# Editing a minibinder against 3-isopropylmalate dehydrogenase

The target is 3-isopropylmalate dehydrogenase from Eubacteriales.

Target sequence: MKTEILQWHPAFYAAAQIEFGDELDKLHFENEHQLSKKPLLIDTLIIKIRRGNKIHKNIGKIFREHNIIEYKSPEDYLSINDYYKVLGYACFYQADTEKVCQILPEEITITFVCTHFPQKLINYLSGQNGFFIDHAESGIYYINGGIFLFRS

Starting binder sequence: MAKYTMKMIGEAPNVEELLELWKEMFKKAGMDIEVNSIRKEGDDAYVEISITSTEEKAKRLIAMGMKLEKQ

Modelled complex:
Amino acid sequence: MKTEILQWHPAFYAAAQIEFGDELDKLHFENEHQLSKKPLLIDTLIIKIRRGNKIHKNIGKIFREHNIIEYKSPEDYLSINDYYKVLGYACFYQADTEKVCQILPEEITITFVCTHFPQKLINYLSGQNGFFIDHAESGIYYINGGIFLFRS
Amino acid sequence: MAKYTMKMIGEAPNVEELLELWKEMFKKAGMDIEVNSIRKEGDDAYVEISITSTEEKAKRLIAMGMKLEKQ
């Protein structure tokens, strides 16, 4: 008899949409958003359908216009290399538009969703000039600018 | 075009894959990355890179969180 393996990323993607409830129609979700014709994939991209709409539920409170989500399953840890990988994705996402200055850095968030607190990453970032880590509210940590950590 | 440097600490086992990804990605955005050095100590990799970019693009990278220093 075969034991079924839990598929964490699809489960997170589905659960995130359910958690937004009646605000779901304010958001456009993309799972594994392709950054180019080559295999450069954002885990989850959430874009506001109408610019400026405020989202009130869950991590939506910190949303800007374009929200890049990196999910780490309960079996994984968020590494320093993961942080830089997703930072690079965000830089490319902002810069690779065909219309100059169509997506401003101030319109982008990066949120890392993880179960395990990434102590090595947080220690590393805390030692850098201009970075700080602050406990914004239950489960949400502000890291720098538009970069957030959400402990699920 | 100007030249900027960035120092970072990554995890030694996979840091080269990260850097190759960045080189490919930034090249498509019109920016050249050169890896100046990689020094590995245990699990840590101390990396310095140079990025050749317009000043406008570099300001946007800084706004995204990259710690760039102009040469």

Every structure and binding outcome here is computed, and none has been measured.

## Trial 1

The binder's first strand touches target Tyr84 through Met6, while its Glu11 lies against target Ser79, Ile80 and Asn81, hydrogen-bonding to the backbone of the last two. With glutamine in place of Met6 and arginine in place of Glu11, how does binding compare with the start?

Prediction: It is far worse, and the binder cannot be placed reliably. Arginine probably cannot reproduce glutamate's hydrogen bonds, but either edit could be responsible.

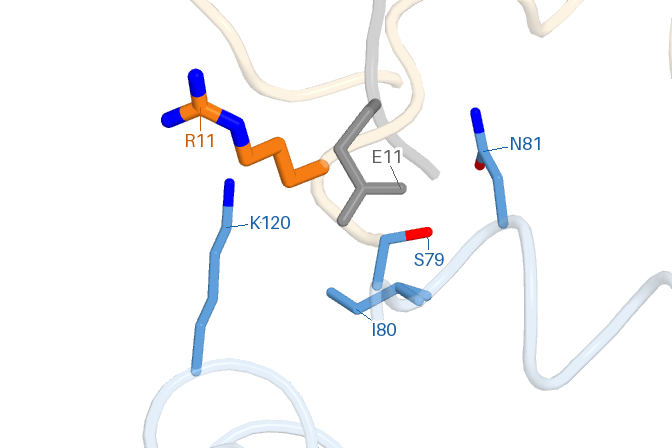
Arginine (orange) in place of Glu11 (gray), overlaid on the earlier pose beside target Ser79, Ile80, Asn81 and Lys120 (blue). In every panel, a dashed line is a polar contact in that particular model; the text follows the consensus of the predictions, so the two can differ.

## Trial 2

Binder Met8, on the same strand, also rests on target Tyr84. True or false: tryptophan in place of Met8 weakens binding.

Prediction: True, greatly, and no convincing complex forms. The bulky ring may be hard to accommodate in the starting design.

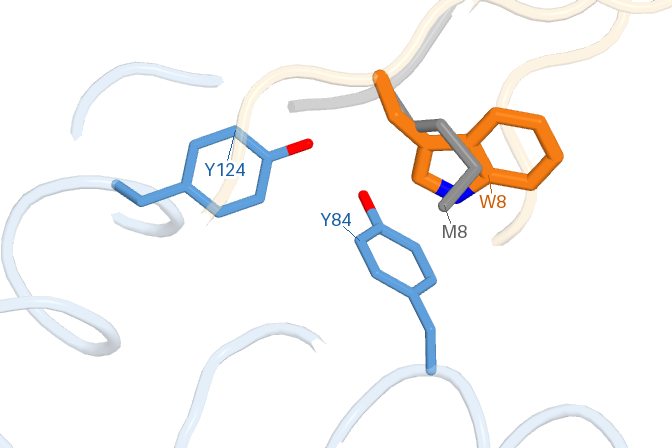
Tryptophan in place of Met8, overlaid on the earlier pose near target Tyr84 and Tyr124.

## Trial 3

On the binder's first helix, Glu24 forms a salt bridge with target Lys38, and Lys28 leans on target Phe92. Would lysine in place of Glu24 and arginine in place of Lys28 change binding?

Prediction: Yes, it is much weaker, with no dependable placement. Repulsion from target Lys38 is plausible, though the two edits are not tested separately.

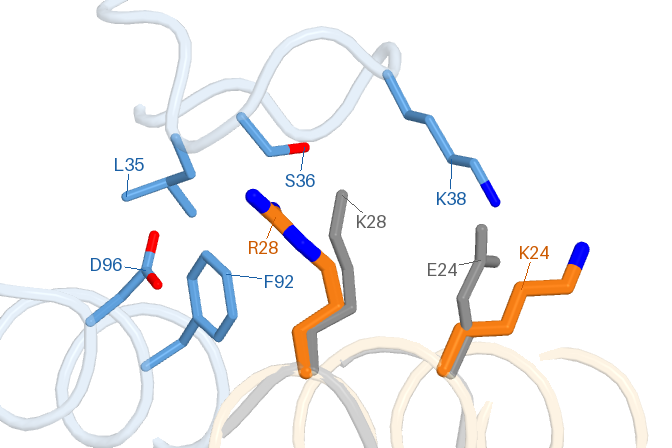
Lysine in place of Glu24 and arginine in place of Lys28, overlaid on the earlier pose near target Lys38 and Phe92.

## Trial 4

Leu18, on the binder's first helix, nestles against target Asn81, Tyr84 and Lys85. Is serine in place of Leu18 an improvement?

Prediction: No, it is a large step backward that leaves the binder's position uncertain. Small, polar serine probably fails to fill the space leucine occupies.

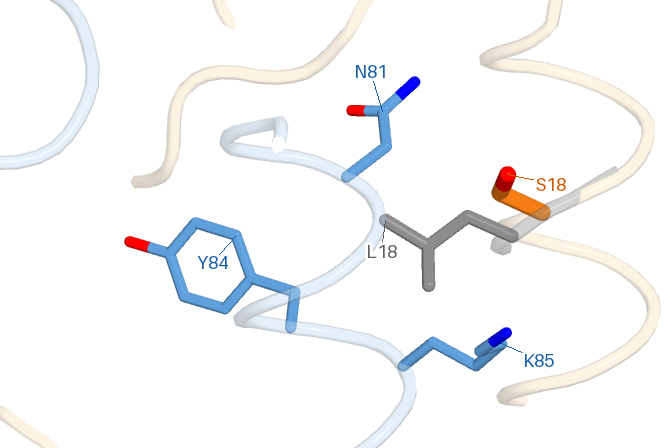
Serine in place of Leu18, overlaid on the earlier pose near target Asn81, Tyr84 and Lys85.

## Trial 5

Binder Glu11 hydrogen-bonds to target Ile80 and Asn81, and Met64, on the binder's second helix, contacts target Ala90, Cys91, Pro105 and Ile108. Which way does binding move with leucine in place of Glu11 and lysine in place of Met64?

Prediction: Sharply downward, with no credible complex, so the start remains the best design so far. Lost hydrogen bonds, a charge in a nonpolar patch, or both could explain this.

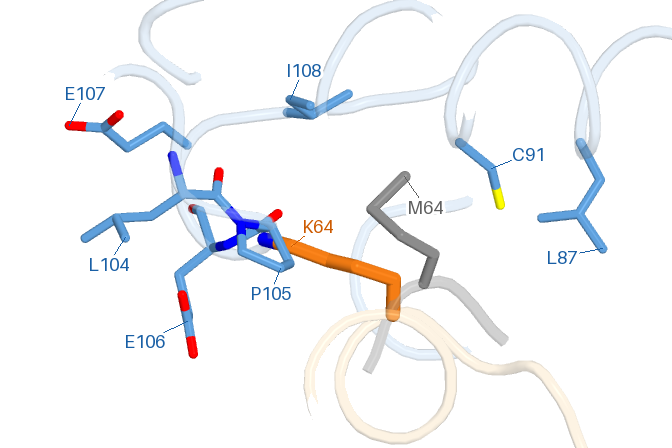
Lysine in place of Met64, overlaid on the earlier pose near target Cys91, Pro105 and Ile108.

## Trial 6

Leu21, on the binder's first helix, touches target Leu40 and Tyr89. With aspartate in place of Leu21, how does binding compare with the best design so far?

Prediction: It is better, and the edit is kept. Asp21 contacts target Leu40 but not Tyr89, and binder Glu24 now rests against its salt-bridge partner, target Lys38. Extra negative charge may suit that lysine's surroundings.

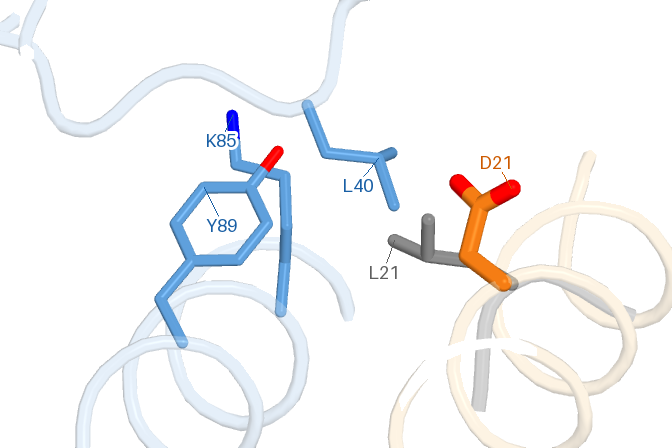
Aspartate in place of Leu21, with target Leu40, Lys85 and Tyr89.

## Trial 7

In the binder carrying Asp21, Met8 still meets target Tyr84. True or false: tryptophan in place of Met8 weakens this design's binding.

Prediction: False; binding barely shifts, and the edit is not kept. Trp8 touches target Tyr84, while binder Glu24 loses its close fit against target Lys38. The contrast with trial 2 suggests that tolerance for bulk depends on the rest of the binder.

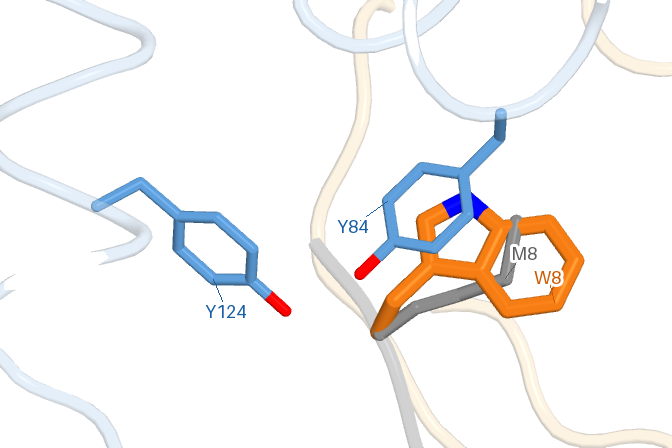
Tryptophan in place of Met8, with target Tyr84 and Tyr124.

## Trial 8

The side chain of binder Glu11 hydrogen-bonds to the target backbone at Ile80 and Asn81. Would lysine in place of Glu11 make any difference to binding?

Prediction: Yes, it is far weaker, and no trustworthy arrangement emerges. Backbone NH groups at the start of a helix generally favor a negative hydrogen-bond acceptor, so lysine is probably a poor match.

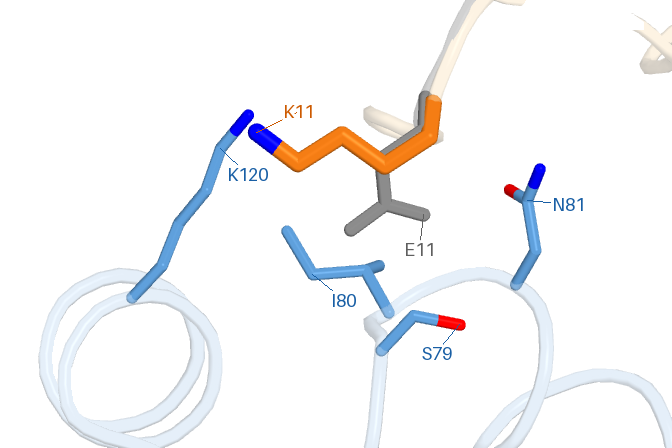
Lysine in place of Glu11, overlaid on the earlier pose near target Ile80, Asn81 and Lys120.

## Trial 9

Asn14, in a binder loop, only grazes target Asn81. Does glycine in place of Asn14 improve on the best design so far?

Prediction: Yes, and it is carried forward. Gly14 has just as little contact, so the interface offers no explanation. Glycine may ease the turn into the binder's first helix.

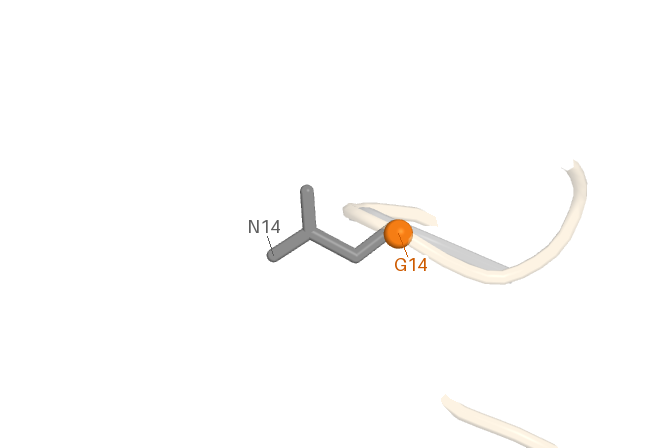
Glycine in place of Asn14, with no target residue near enough to draw.

## Trial 10

Ile9, on the binder's first strand, lies against target Tyr124 and hydrogen-bonds to it through its own backbone. Which direction does binding take with tryptophan in place of Ile9?

Prediction: Downward. Trp9 keeps both interactions and also reaches target Ile80 and Lys120. Fitting the ring may cost more than the added contact provides.

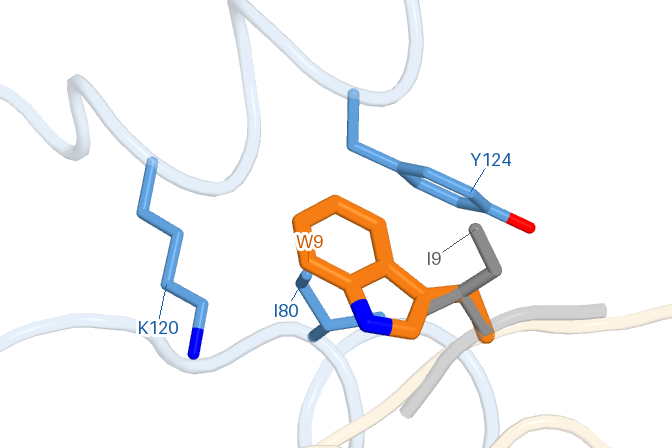
Tryptophan in place of Ile9, with target Ile80, Lys120 and Tyr124.

## Trial 11

Binder Glu11 sits against target Ser79, Ile80 and Asn81, making hydrogen bonds through both side chain and backbone. How does binding fare with tyrosine in place of Glu11?

Prediction: It is worse. Tyr11 retains only the bond from its backbone to target Asn81, and binder Met6 loses contact with target Tyr84. A phenol apparently cannot stand in for the carboxylate.

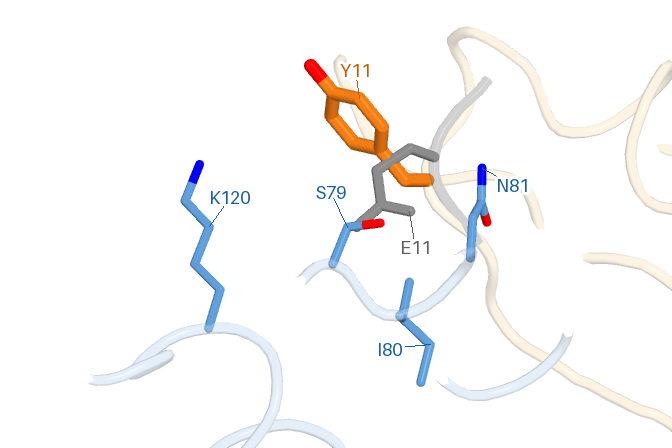
Tyrosine in place of Glu11, with target Ser79, Ile80, Asn81 and Lys120.

## Trial 12

Binder Glu11 again starts out bonded to target Ile80 and Asn81. True or false: phenylalanine in place of Glu11 weakens binding.

Prediction: True. Phe11 likewise keeps only its backbone bond to target Asn81, although binder Phe26 gains contact with target Gly88. Every replacement tried here lacks the carboxylate, the likely common cause.

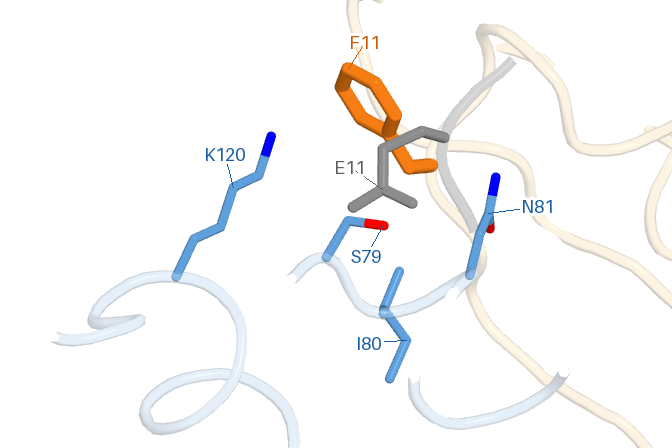
Phenylalanine in place of Glu11, with target Ser79, Ile80, Asn81 and Lys120.

## Trial 13

Leu61, on the binder's second helix, touches target Cys91. Would methionine in place of Leu61 alter binding?

Prediction: Essentially no, so leucine stays. Met61 still meets target Cys91, while binder Phe26 gains target Gly88 and binder Met64 loses target Ala90. The two similarly sized nonpolar residues seem interchangeable here.

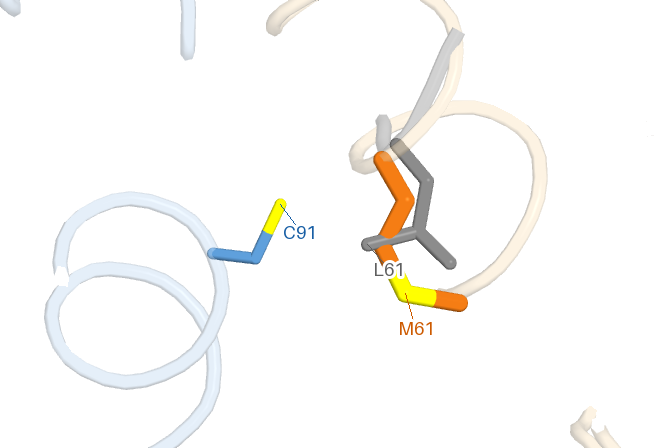
Methionine in place of Leu61, with target Cys91.

## Trial 14

In the best design so far, binder Asp21 contacts target Leu40 and forms a salt bridge with target Lys38. Is valine in place of Asp21 a step forward?

Prediction: No, it is a long step back. Val21 has no salt bridge and only brushes target Leu40. Since aspartate also outperforms leucine, charge probably serves this position better than nonpolar surface does.

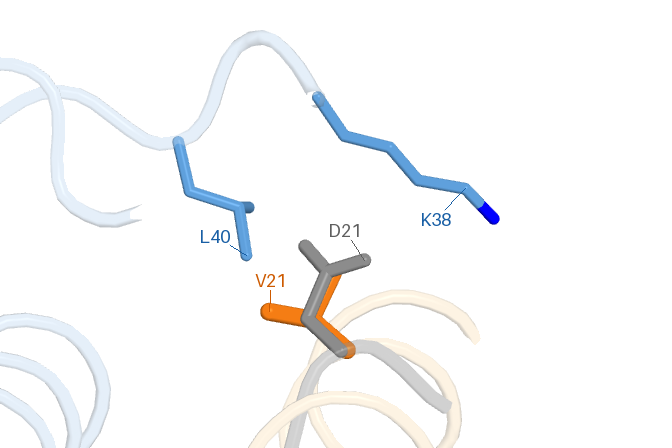
Valine in place of Asp21, with target Lys38 and Leu40.

## Trial 15

Val15, on the binder's first helix, has only marginal contact with target Asn81. Where does binding go with alanine in place of Val15?

Prediction: It stays about level, and valine is retained. Ala15 is similarly peripheral, which suggests that this side chain contributes little to the interface.

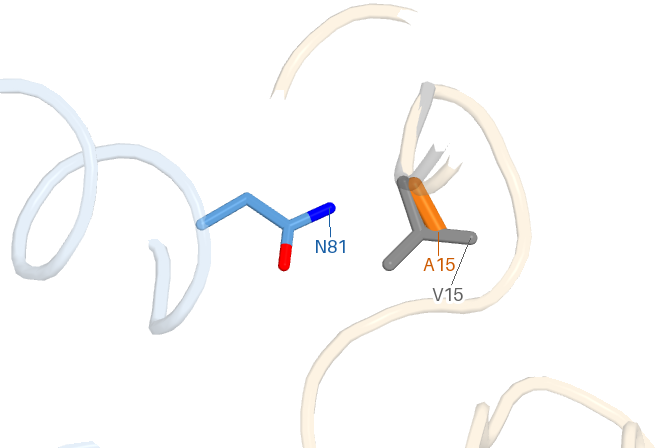
Alanine in place of Val15, with target Asn81.

## Trial 16

Binder Met8 rests on target Tyr84, while Ala29, on the binder's first helix, scarcely reaches target Phe92 and Ala95. With tryptophan in place of Met8 and valine in place of Ala29, how does binding compare with the best design so far?

Prediction: It is better, and both edits are kept. Trp8 stays on target Tyr84, and Val29 fits against target Phe92, Ala95 and Asp96. Binder Glu11 gains a salt bridge with target Lys120, binder Phe26 meets target Gly88, and binder Lys28 leaves target Phe92. Valine may fill a gap, but neither edit is tested alone in this design.

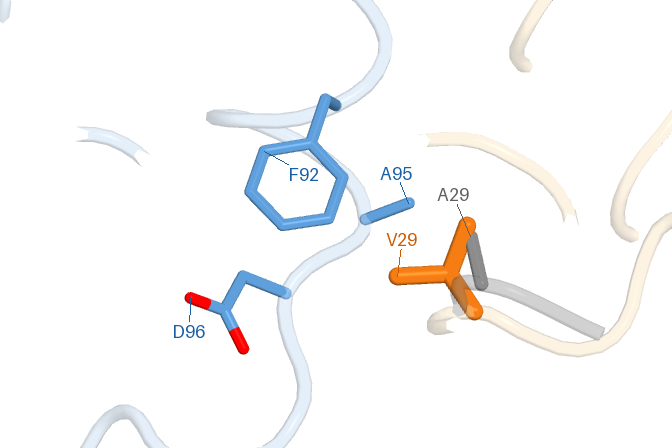
Valine in place of Ala29, with target Phe92, Ala95 and Asp96.

## Trial 17

Binder Val29 now contacts target Phe92, Ala95 and Asp96. True or false: phenylalanine in place of Val29 makes binding weaker.

Prediction: True. Of those three, Phe29 keeps only Ala95. Binder Lys28 returns to target Phe92 and binder Arg60 hydrogen-bonds to the backbone of target Ile103, but binder Phe26 loses target Gly88. The ring is probably too large for this spot.

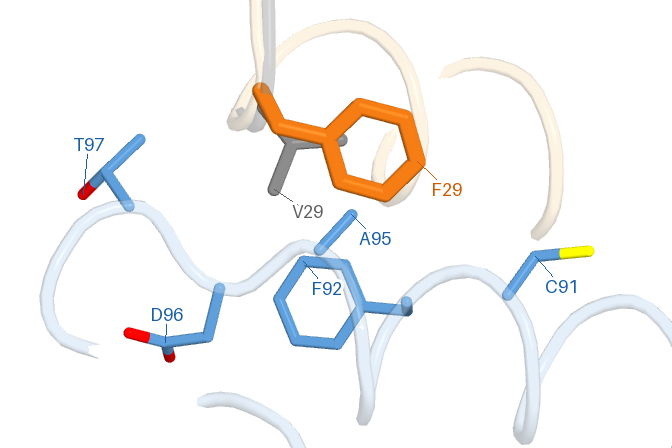
Phenylalanine in place of Val29, with target Phe92, Ala95 and Asp96.

## Trial 18

Binder Trp8 lies against target Tyr84. Would alanine in place of Trp8 leave binding any different?

Prediction: No, it is about the same, and tryptophan stays. Ala8 still touches target Tyr84, while binder Lys28 regains target Phe92 and binder Phe26 loses target Gly88. The ring appears dispensable, making Val29 the likelier source of the gain in trial 16.

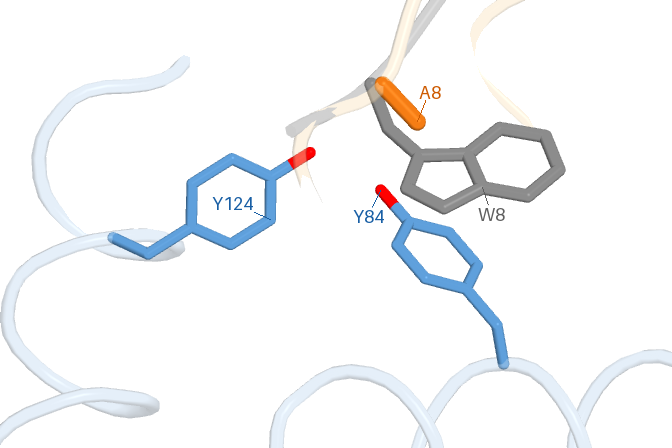
Alanine in place of Trp8, with target Tyr84 and Tyr124.

## Trial 19

Binder Ile9 touches and hydrogen-bonds to target Tyr124, and binder Leu61 contacts target Cys91. Do leucine in place of Ile9 and alanine in place of Leu61 bring an improvement?

Prediction: No, binding is roughly equal, and neither edit is kept. Leu9 preserves both interactions, Ala61 hardly reaches target Cys91, and binder Lys28 regains target Phe92. Both edits seem tolerated, although opposing effects could be cancelling.

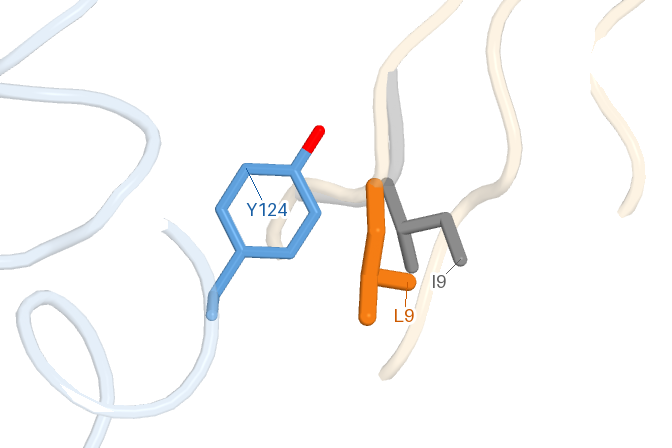
Leucine in place of Ile9, with target Tyr124.

## The final design and what the target wants

The best design overall comes from trial 16 and is predicted to bind far better than the start, with a confidently modelled interface. It carries tryptophan in place of Met8, glycine in place of Asn14, aspartate in place of Leu21 and valine in place of Ala29.

Final sequence: MAKYTMKWIGEAPGVEELLEDWKEMFKKVGMDIEVNSIRKEGDDAYVEISITSTEEKAKRLIAMGMKLEKQ

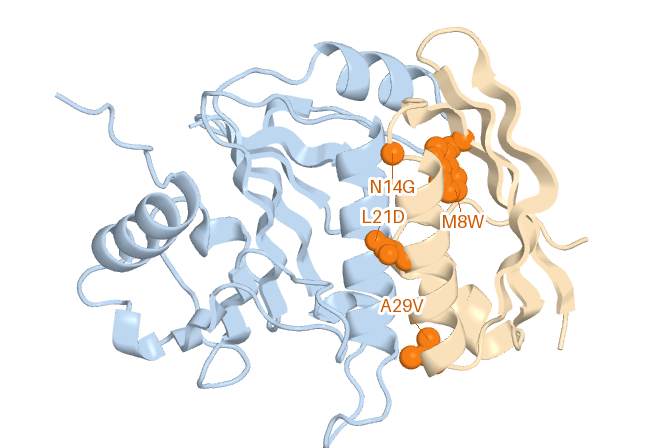
The whole final complex, with the target pale blue, the binder pale orange and side chains that differ from the start as orange spheres.

The predictions favor a binder that covers the target helix from Tyr84 to Ala95 with nonpolar side chains. Binder Leu18 appears to need its nonpolar bulk, and position 29 does best with medium-sized valine. Binder Met6, Trp22, Met25, Phe26, Met64 and Met66 also line this surface, though none is edited alone.

Around that core, the predictions favor acidic binder residues: Glu11 for the target backbone at Ile80 and Asn81, and Asp21 near target Lys38, although its salt bridge is absent from the final model. Binder Glu24 does pair with that lysine, but evidence for its importance comes only from a double edit. Elsewhere in the binder, glycine is favored at loop position 14, isoleucine or probably leucine suits position 9, and positions 8, 15 and 61 appear tolerant in the improved designs.

The predictions argue against positive or aromatic residues at binder position 11, serine at 18, leucine or valine at 21, and large rings at 9 or 29, even where a ring adds contacts.